# Nanobody recognition of an actinomycete head decoration protein

The target is a head decoration protein from Actinomycetes, possibly a single domain of it. Its binding site combines a short stretch of strand with loops bearing acidic, basic and hydrophobic side chains.

Target sequence: MPGLKTTQYGTGDFSWMRNTDGLDEAITGVIDISDFTAGTHFPNGFLPSGLPVRIDDLDDIRPWADVSGAVLGFLKGDHKTDGVEDVNVAVITRGNIKTVKLPVAFTVPTTAVQPRFFFGS

Starting nanobody: EVQLVESGGGLVQAGGSLRLFCAASGFISNYPLSAWLRQAPGKRREWVALIYGDGDIFYADSVKDRFTISRDNAKNTVSLQMNSLKPEDTAIYFCARSPRGGRTLWGQGTQVTVSS

Backbone model:
């Protein structure tokens, strides 16, 4: 179907989830793209589905780091960016995550707060 | 147009209790995710509590065992019972609710002030 994305918020590859738990429970927030690095986080002109992010501040979603005060989320779908303007994004707060399918290297957190995620390969 | 209306904020002495309410208007009655967040003076907005459509709940460590999130689907409301309040709980409290397939809706915020 042409125009497959006309009503969807966030699209892309969801192979990083074991099932659809969490996909219809996304929360929206704002990325200040200046906190992200083009070659690392959006080398193809978009922030990829499954990118881990900090959602401890939904008005300023930041790159993931396993540090005190961080709260883990994952981007729901791909989000285009020009590398300049803030990006409205949807994030997943629970689900079963296949860590090897994530768009970046990811280590299960030991410090940061995570809502209801389960991790596997 | 769907709007969230918050109530129940105010001034309370330490050790006291408050109950916040968040009512959703309009025709949308299914919210797979509802949450309370708060913003203290000079700090970033932080998570307080989440409730999912199936009733699963997550609390920030700082409020666990003192705060209770609940949802009344018949009245289309989410509430936050806050017990054993501390001065550190002083903040503007925001209700957030995510309809299926839509953008998250936010309330205007309600001030909670806990005096020592």
């Amino acid at each position: 179907m042409p125009g497959l994305k006309t009503t969807q918020y966030g699209t892309g590859d969801f192979s990083w989830m074991r099932n659809t738990d969490g996909l219809d429970e996304a929360i929206t927030g704002v990325i200040d793209i200046s906190d992200f690095t083009a070659g690392t986080h959006f080398p193809n002109g978009f922030l990829p589905s499954g990118l881990p992010v900090r959602i401890d501040d939904l008005d300023d979603i930041r790159p993931w780091a396993d540090v005190s005060g961080a709260v883990l989320g994952f981007l729901k779908g791909d989000h285009k960016t020009d590398g300049v303007e803030d990006v409205n994004v949807a994030v997943i707060t629970r689900g079963n995550i296949k860590t090897v399918k994530l768009p970046v290297a990811f280590t299960v957190p030991t410090t940061a707060v995570q809502p209801r995620f389960f991790f596997g390969s | 147009e769907v709007q969230l209306v918050e109530s129940g904020g105010g001034l309370v002495q330490a050790g006291g209790s408050l109950r916040l309410f968040c009512a959703a208007s309009g025709f949308i009655s299914n919210y797979p995710l509802s949450a309370w967040l708060r913003q203290a003076p000079g700090k970033r907005r932080e998570w307080v509590a989440l409730i999912y459509g199936d009733g699963d709940i997550f609390y920030a460590d700082s409020v666990k065992d003192r705060f209770t999130i609940s949802r009344d689907n018949a009245k289309n409301t989410v509430s936050l019972q806050m017990n054993s309040l501390k001065p550190e709980d002083t903040a503007i409290y925001f209700c957030a609710r995510s309809p299926r397939g839509g953008r998250t809706l936010w309330g205007q915020g309600t001030q909670v002030t806990v005096s020592s």

Numbering is sequential along each chain and follows no antibody scheme. All structures and effects here are computed, and none has been confirmed by experiment.

Initially, the binder's CDR1 and CDR3 loops meet the target segment from Asp24 to Thr28. CDR2 faces target Thr93, Arg94 and the Val113–Arg116 region, while the framework engages the acidic loop around target Leu58. Each variant is compared with the reference, the best design so far.

## The CDR2 aromatics and neighbouring CDR1

P32V, Y52F and F58Y together are predicted to be beneficial, and this variant becomes the reference. Binder Val32 lies against target Glu25 and Ile27, whereas proline met Asp24 and Glu25. Lacking a hydroxyl, binder Phe52 gives up the hydrogen bond to target Thr93, and packs against Thr93, Pro115 and Arg116 instead of Glu25 and Arg94. Binder Tyr58 stays on target Val113 and Pro115. The whole nanobody shifts, rearranging framework contacts too, so no single substitution can take the credit.

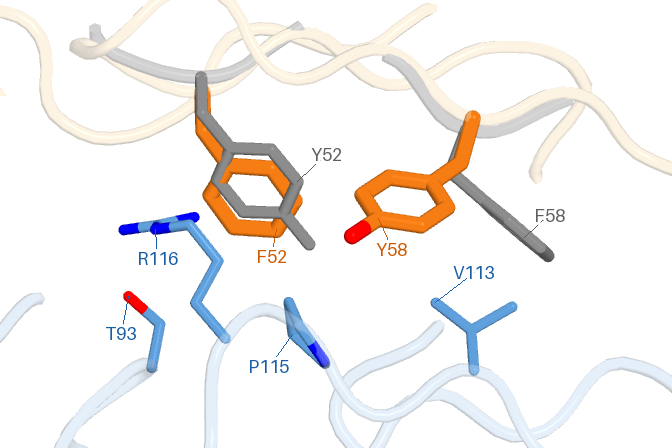
Y52F and F58Y near target Thr93, Val113, Pro115 and Arg116, with the old binder laid onto the new pose, old side chains gray, new ones orange and target residues blue. Dashes in these pictures mark polar contacts in a single prediction; the text goes by what most predictions agree on, which may be fewer bonds.

## CDR3 and CDR1 along the target strand

The predicted effect of R100I, G101S and G102N is neutral, so the reference stands. Binder Ile100 loses arginine's salt bridge to target Asp24 but still touches Glu25. Binder positions 101 and 102 keep their hydrogen bonds to target Ala26 and Thr28, plausibly because these use the binder's main chain.

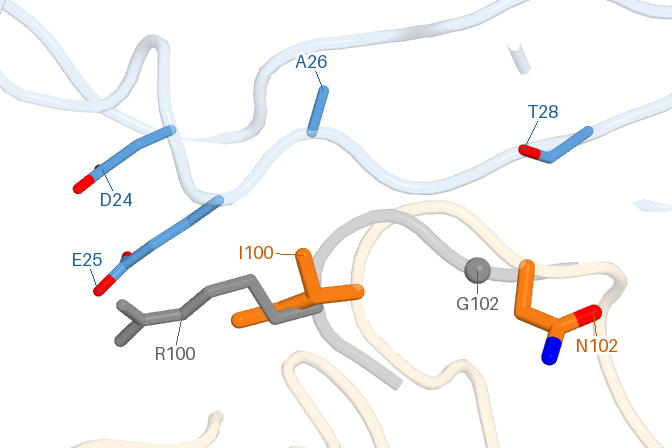
R100I and G102N beside target Asp24, Glu25, Ala26 and Thr28.

L33Y, R100S and G101R are predicted to be strongly deleterious. Binder Tyr33 reaches target Leu58 as well as Ile27, which leucine already contacted, but the nanobody moves. Binder Ser100 loses hold of target Asp24 and Glu25, and Arg101 only grazes target Lys5, with the main-chain bond to Ala26 gone. The larger ring may push CDR3 out of register.

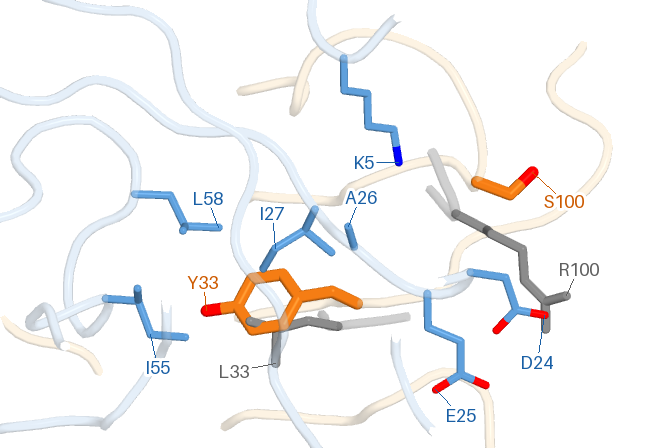
L33Y and R100S with target Asp24 to Ile27 and Leu58.

For L50V, G102Y and T104M, the prediction is again strongly deleterious, with no reliable binding arrangement. In the reference, binder Leu50 rests on target Val71, Gly102 bonds to Thr28, and Thr104 bonds to Thr28 while touching Leu58. Methionine lacks threonine's hydroxyl and valine shortens a hydrophobic contact; either could contribute.

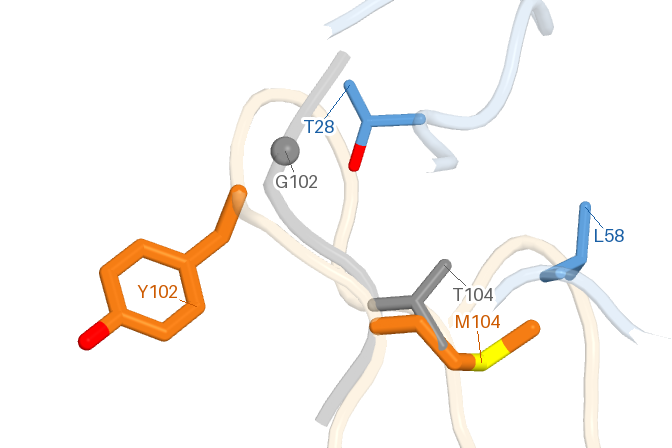
T104M and G102Y near target Thr28 and Leu58.

Combining L33F, S98I and R103S is predicted to be severely deleterious, leaving the nanobody's placement uncertain. Binder Leu33 and Ser98 both lie against target Ile27 in the reference, whereas Arg103 only brushes Thr28. Enlarging both neighbours of Ile27 may crowd it.

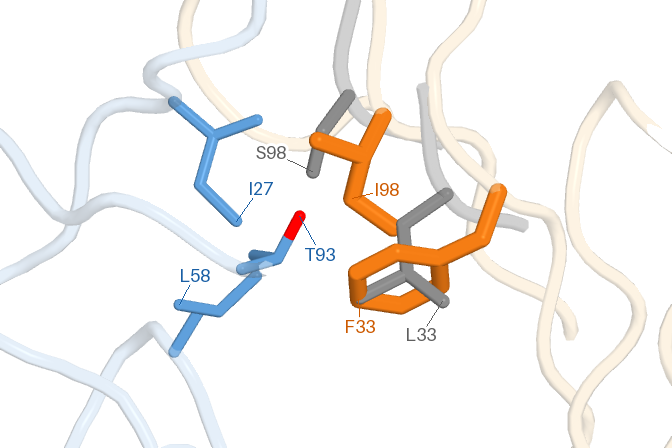
S98I and L33F with target Ile27, Leu58 and Thr93.

L33G, D54N and G101S also carry a strongly deleterious prediction, without a dependable docked structure. Glycine removes the binder side chain covering target Ile27, and Asn54 lacks the charge that paired with target Arg116. G101S, facing target Ala26, was tolerated earlier, so the other substitutions are likelier causes.

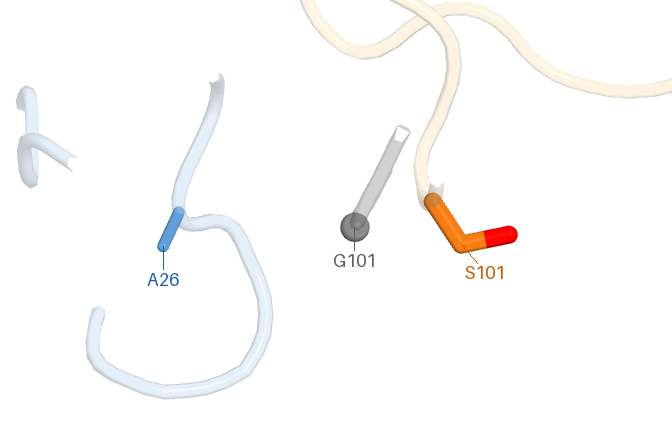
G101S near target Ala26, with the variant laid onto the reference pose.

## CDR2 against the target's Val113–Arg116 loop

D56Y, Y58F and P99W are predicted to be neutral and are not retained. Binder Tyr56 forfeits aspartate's salt bridge to target Arg116, Phe58 still covers target Val113 and Pro115, and Trp99 remains as peripheral as proline was. Neither that salt bridge nor the hydroxyl at binder position 58 appears essential.

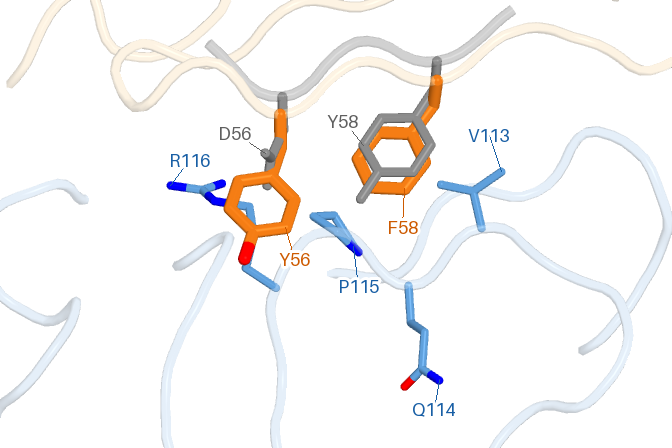
Y58F and D56Y alongside target Val113 to Arg116.

With F52Q, Y58L and S98N, the predicted effect is strongly deleterious, and no convincing complex forms. The binder loses both rings that covered target Pro115 and its neighbours, perhaps sacrificing broad, flat packing surfaces. Binder Asn98 also brings a larger polar group beside target Ile27.

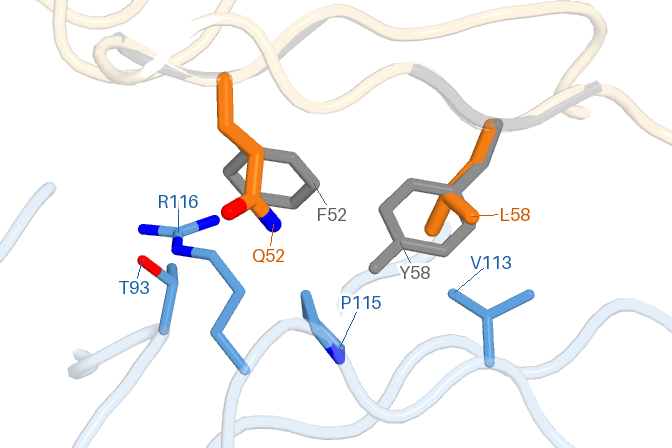
F52Q and Y58L by target Thr93, Val113, Pro115 and Arg116, with the variant laid onto the reference pose.

L33W, L50P and F52L are predicted to be highly deleterious, with the docking unresolved. Binder Trp33 adds bulk at target Ile27, and Leu52 removes a ring from target Pro115 and Arg116. Proline, replacing the leucine on target Val71, may also distort the binder's backbone.

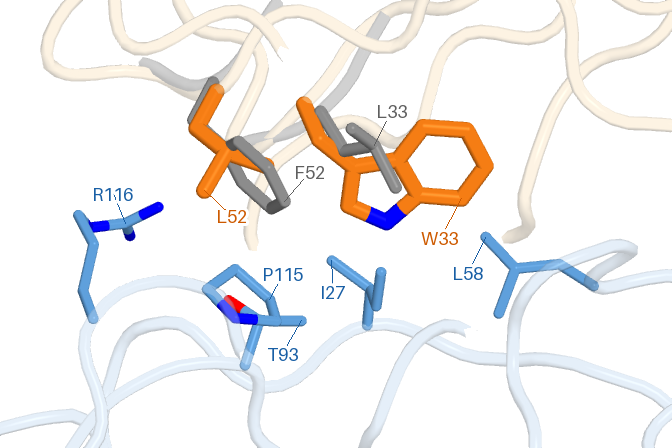
L33W and F52L near target Ile27, Leu58, Pro115 and Arg116, with the variant laid onto the reference pose.

A strongly deleterious effect is predicted for D54K, S98F and G102N, which yield no trustworthy complex. Binder Lys54 replaces the partner of target Arg116 with a like charge, and Phe98 may be too large beside target Ile27. G102N, at target Thr28, was tolerated before and is less suspect.

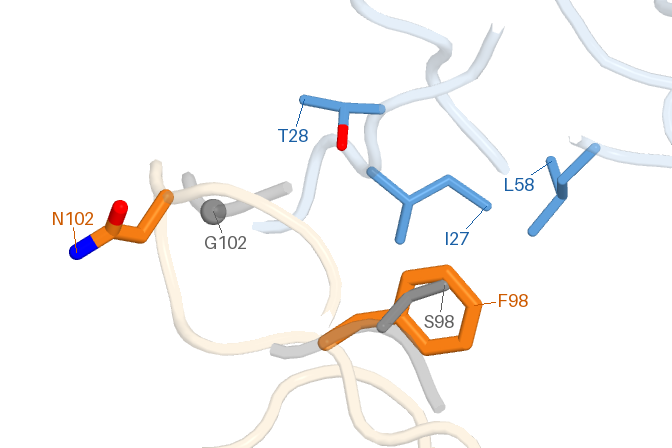
S98F and G102N with target Ile27, Thr28 and Leu58.

## The margins of the CDR loops and their neighbours

D56S, P99S and G102Q are predicted to be beneficial, and all enter the reference. Binder Ser56 trades a salt bridge for a glancing contact with target Arg116, Ser99 only skims target Ile27, and Gln102 preserves the main-chain bond to target Thr28. These contacts do not explain the gain.

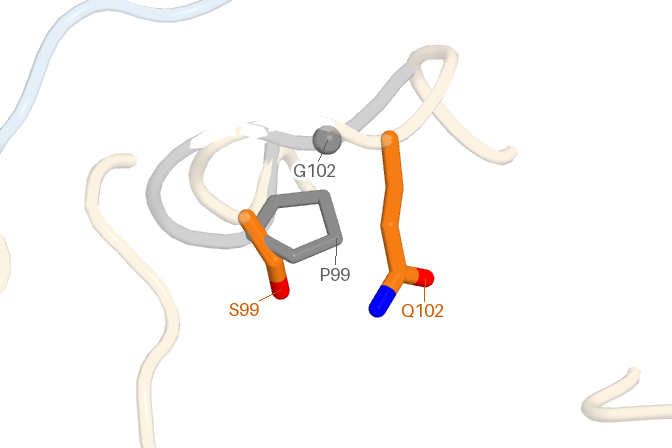
G102Q and P99S, with no target residue close enough to be drawn.

V32L, F52L and Y58M prove strongly deleterious in prediction, with no well-defined placement. Binder Leu32 is larger than the valine against target Glu25 and Ile27, and both CDR2 rings again disappear from the target surface spanning Thr93 and Val113–Arg116. Hydrophobicity alone may not replace their shape.

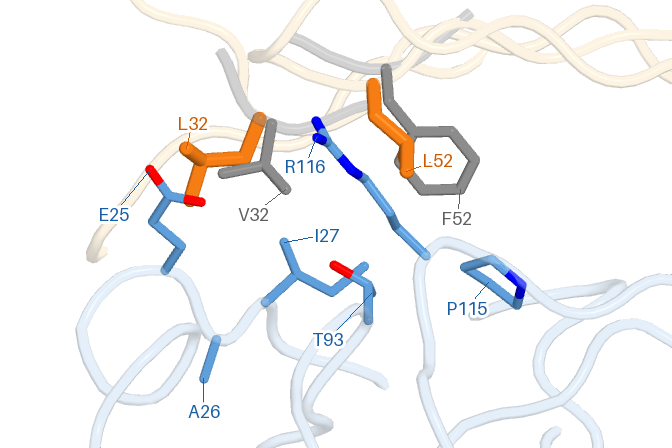
V32L and F52L near target Glu25, Ile27, Thr93, Pro115 and Arg116.

D54E, S98K and S99D are predicted to be severely deleterious, and the binding mode is again uncertain. Binder Glu54 keeps the charge that suited target Arg116 but lengthens its reach. Binder Lys98 puts a long, charged chain by hydrophobic target Ile27, and Asp99 adds another charge nearby, so glutamate cannot be judged separately.

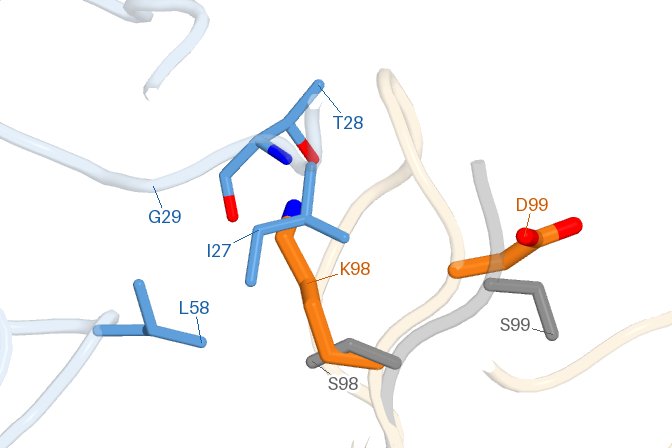
S98K and S99D near target Ile27, Thr28 and Leu58, with the variant laid onto the reference pose.

For Y31F, R100P and G101Y, the predicted result is neutral, leaving the reference unchanged. Binder position 31 has no lasting contact either way, and Pro100 exchanges a hydrogen bond to the target's Asp24 backbone for packing on Glu25. Where glycine only grazed target Ala26, binder Tyr101 packs against Asp24, Ala26 and Lys76 and hydrogen-bonds to Leu23, Ala26 and Lys76. Binder Phe52 meanwhile leaves target Thr93. A richer set of contacts need not make a better design.

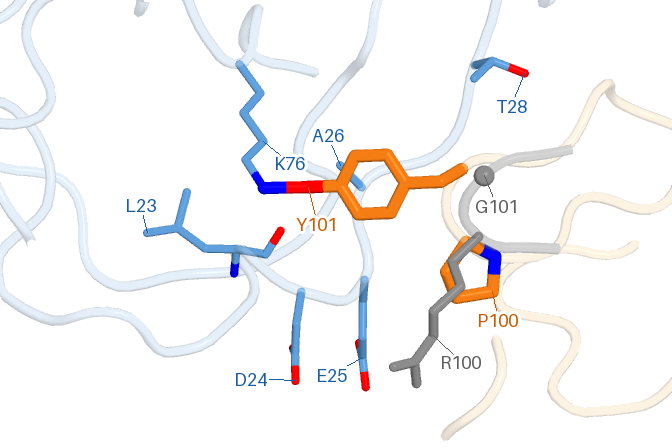
G101Y and R100P with target Leu23 to Ala26 and Lys76.

V32E, Y58I and S99F are predicted to be deleterious. Binder Glu32 retains valine's packing on target Glu25 and Ile27, but sets a negative charge beside Glu25, a plausible penalty. Binder Ile58 still meets target Val113 and Pro115, while Phe99 drifts from Ile27. A new contact between binder Trp106 and target Asp57 does not compensate.

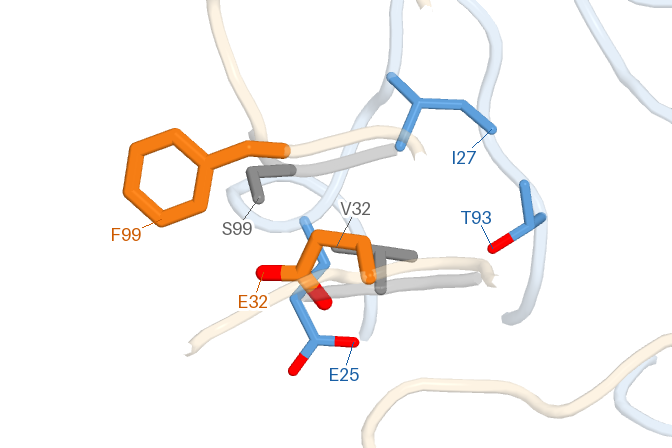
V32E and S99F near target Glu25, Ile27 and Thr93.

The prediction for L33P, Y58R and R100A is strongly deleterious, with no credible docking. Proline displaces the binder leucine on target Ile27, Arg58 brings charge to hydrophobic target Val113 and Pro115, and Ala100 drops arginine's bond to the target's Asp24 backbone. Other variants tolerate losing that arginine, which points more toward the first two substitutions.

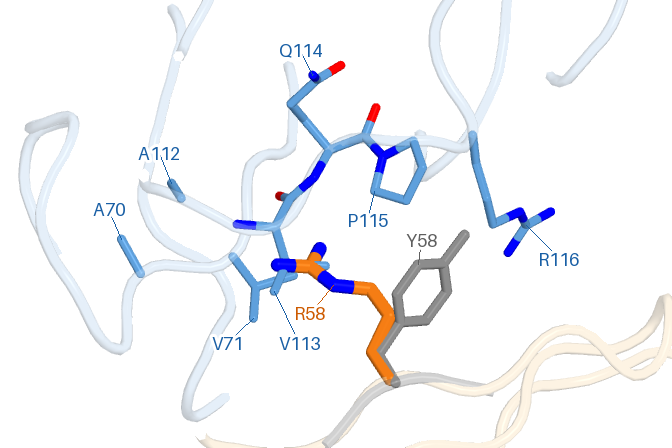
Y58R near target Val71 and Val113 to Arg116, with the variant laid onto the reference pose.

Y31F, S98A and R100P are predicted to be beneficial and are carried forward. Binder Phe31 stays clear of the target, Ala98 takes over serine's contact with target Ile27, and Pro100 again leaves target Asp24 to rest on Glu25. Binder Trp106 gains target Leu58, while Leu50 and Phe52 release target Val71 and Thr93. A small, nonpolar side chain plausibly suits Ile27, though S98A is never tested alone.

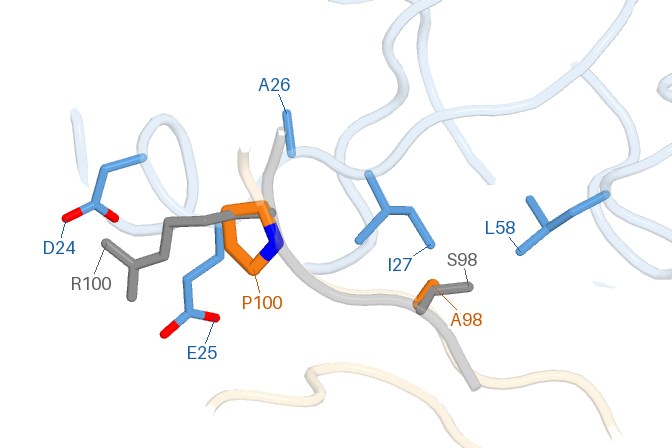
R100P and S98A beside target Asp24 to Ile27 and Leu58.

## The interface as a whole

This last variant is the best overall, with a confidently modelled interface and a large predicted improvement over the start.

Final nanobody: EVQLVESGGGLVQAGGSLRLFCAASGFISNFVLSAWLRQAPGKRREWVALIFGDGSIYYADSVKDRFTISRDNAKNTVSLQMNSLKPEDTAIYFCARASPGQRTLWGQGTQVTVSS

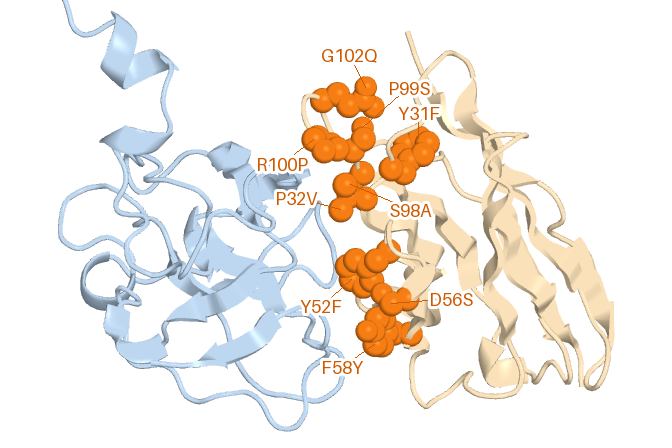
The final complex, with the target pale blue, the binder pale orange and side chains that differ from the start as orange spheres.

The predictions favor closely fitted, nonpolar packing around target Ile27: valine at binder position 32, leucine at 33 and a small residue, such as alanine, at 98. They favor aromatic rings at binder positions 52 and 58 against the target's Val113–Arg116 loop, with binder Asp54 pairing with Arg116. Target Thr28 is held by binder Thr104 and the main chain at 102, while positions 56 and 99–102 accept varied side chains.

In the modelled framework, binder Arg44 and Arg45 pair with target Asp60 and Asp57, Trp47 covers target Val71 and Val113, and Trp106 meets target Leu58; none of these was varied.

Because substitutions always come in groups, the cautions are inferences. The predictions argue against enlarging binder position 98, replacing Leu33, Leu50 or Asp54, removing the CDR2 rings, or placing an acid at binder position 32 beside target Glu25.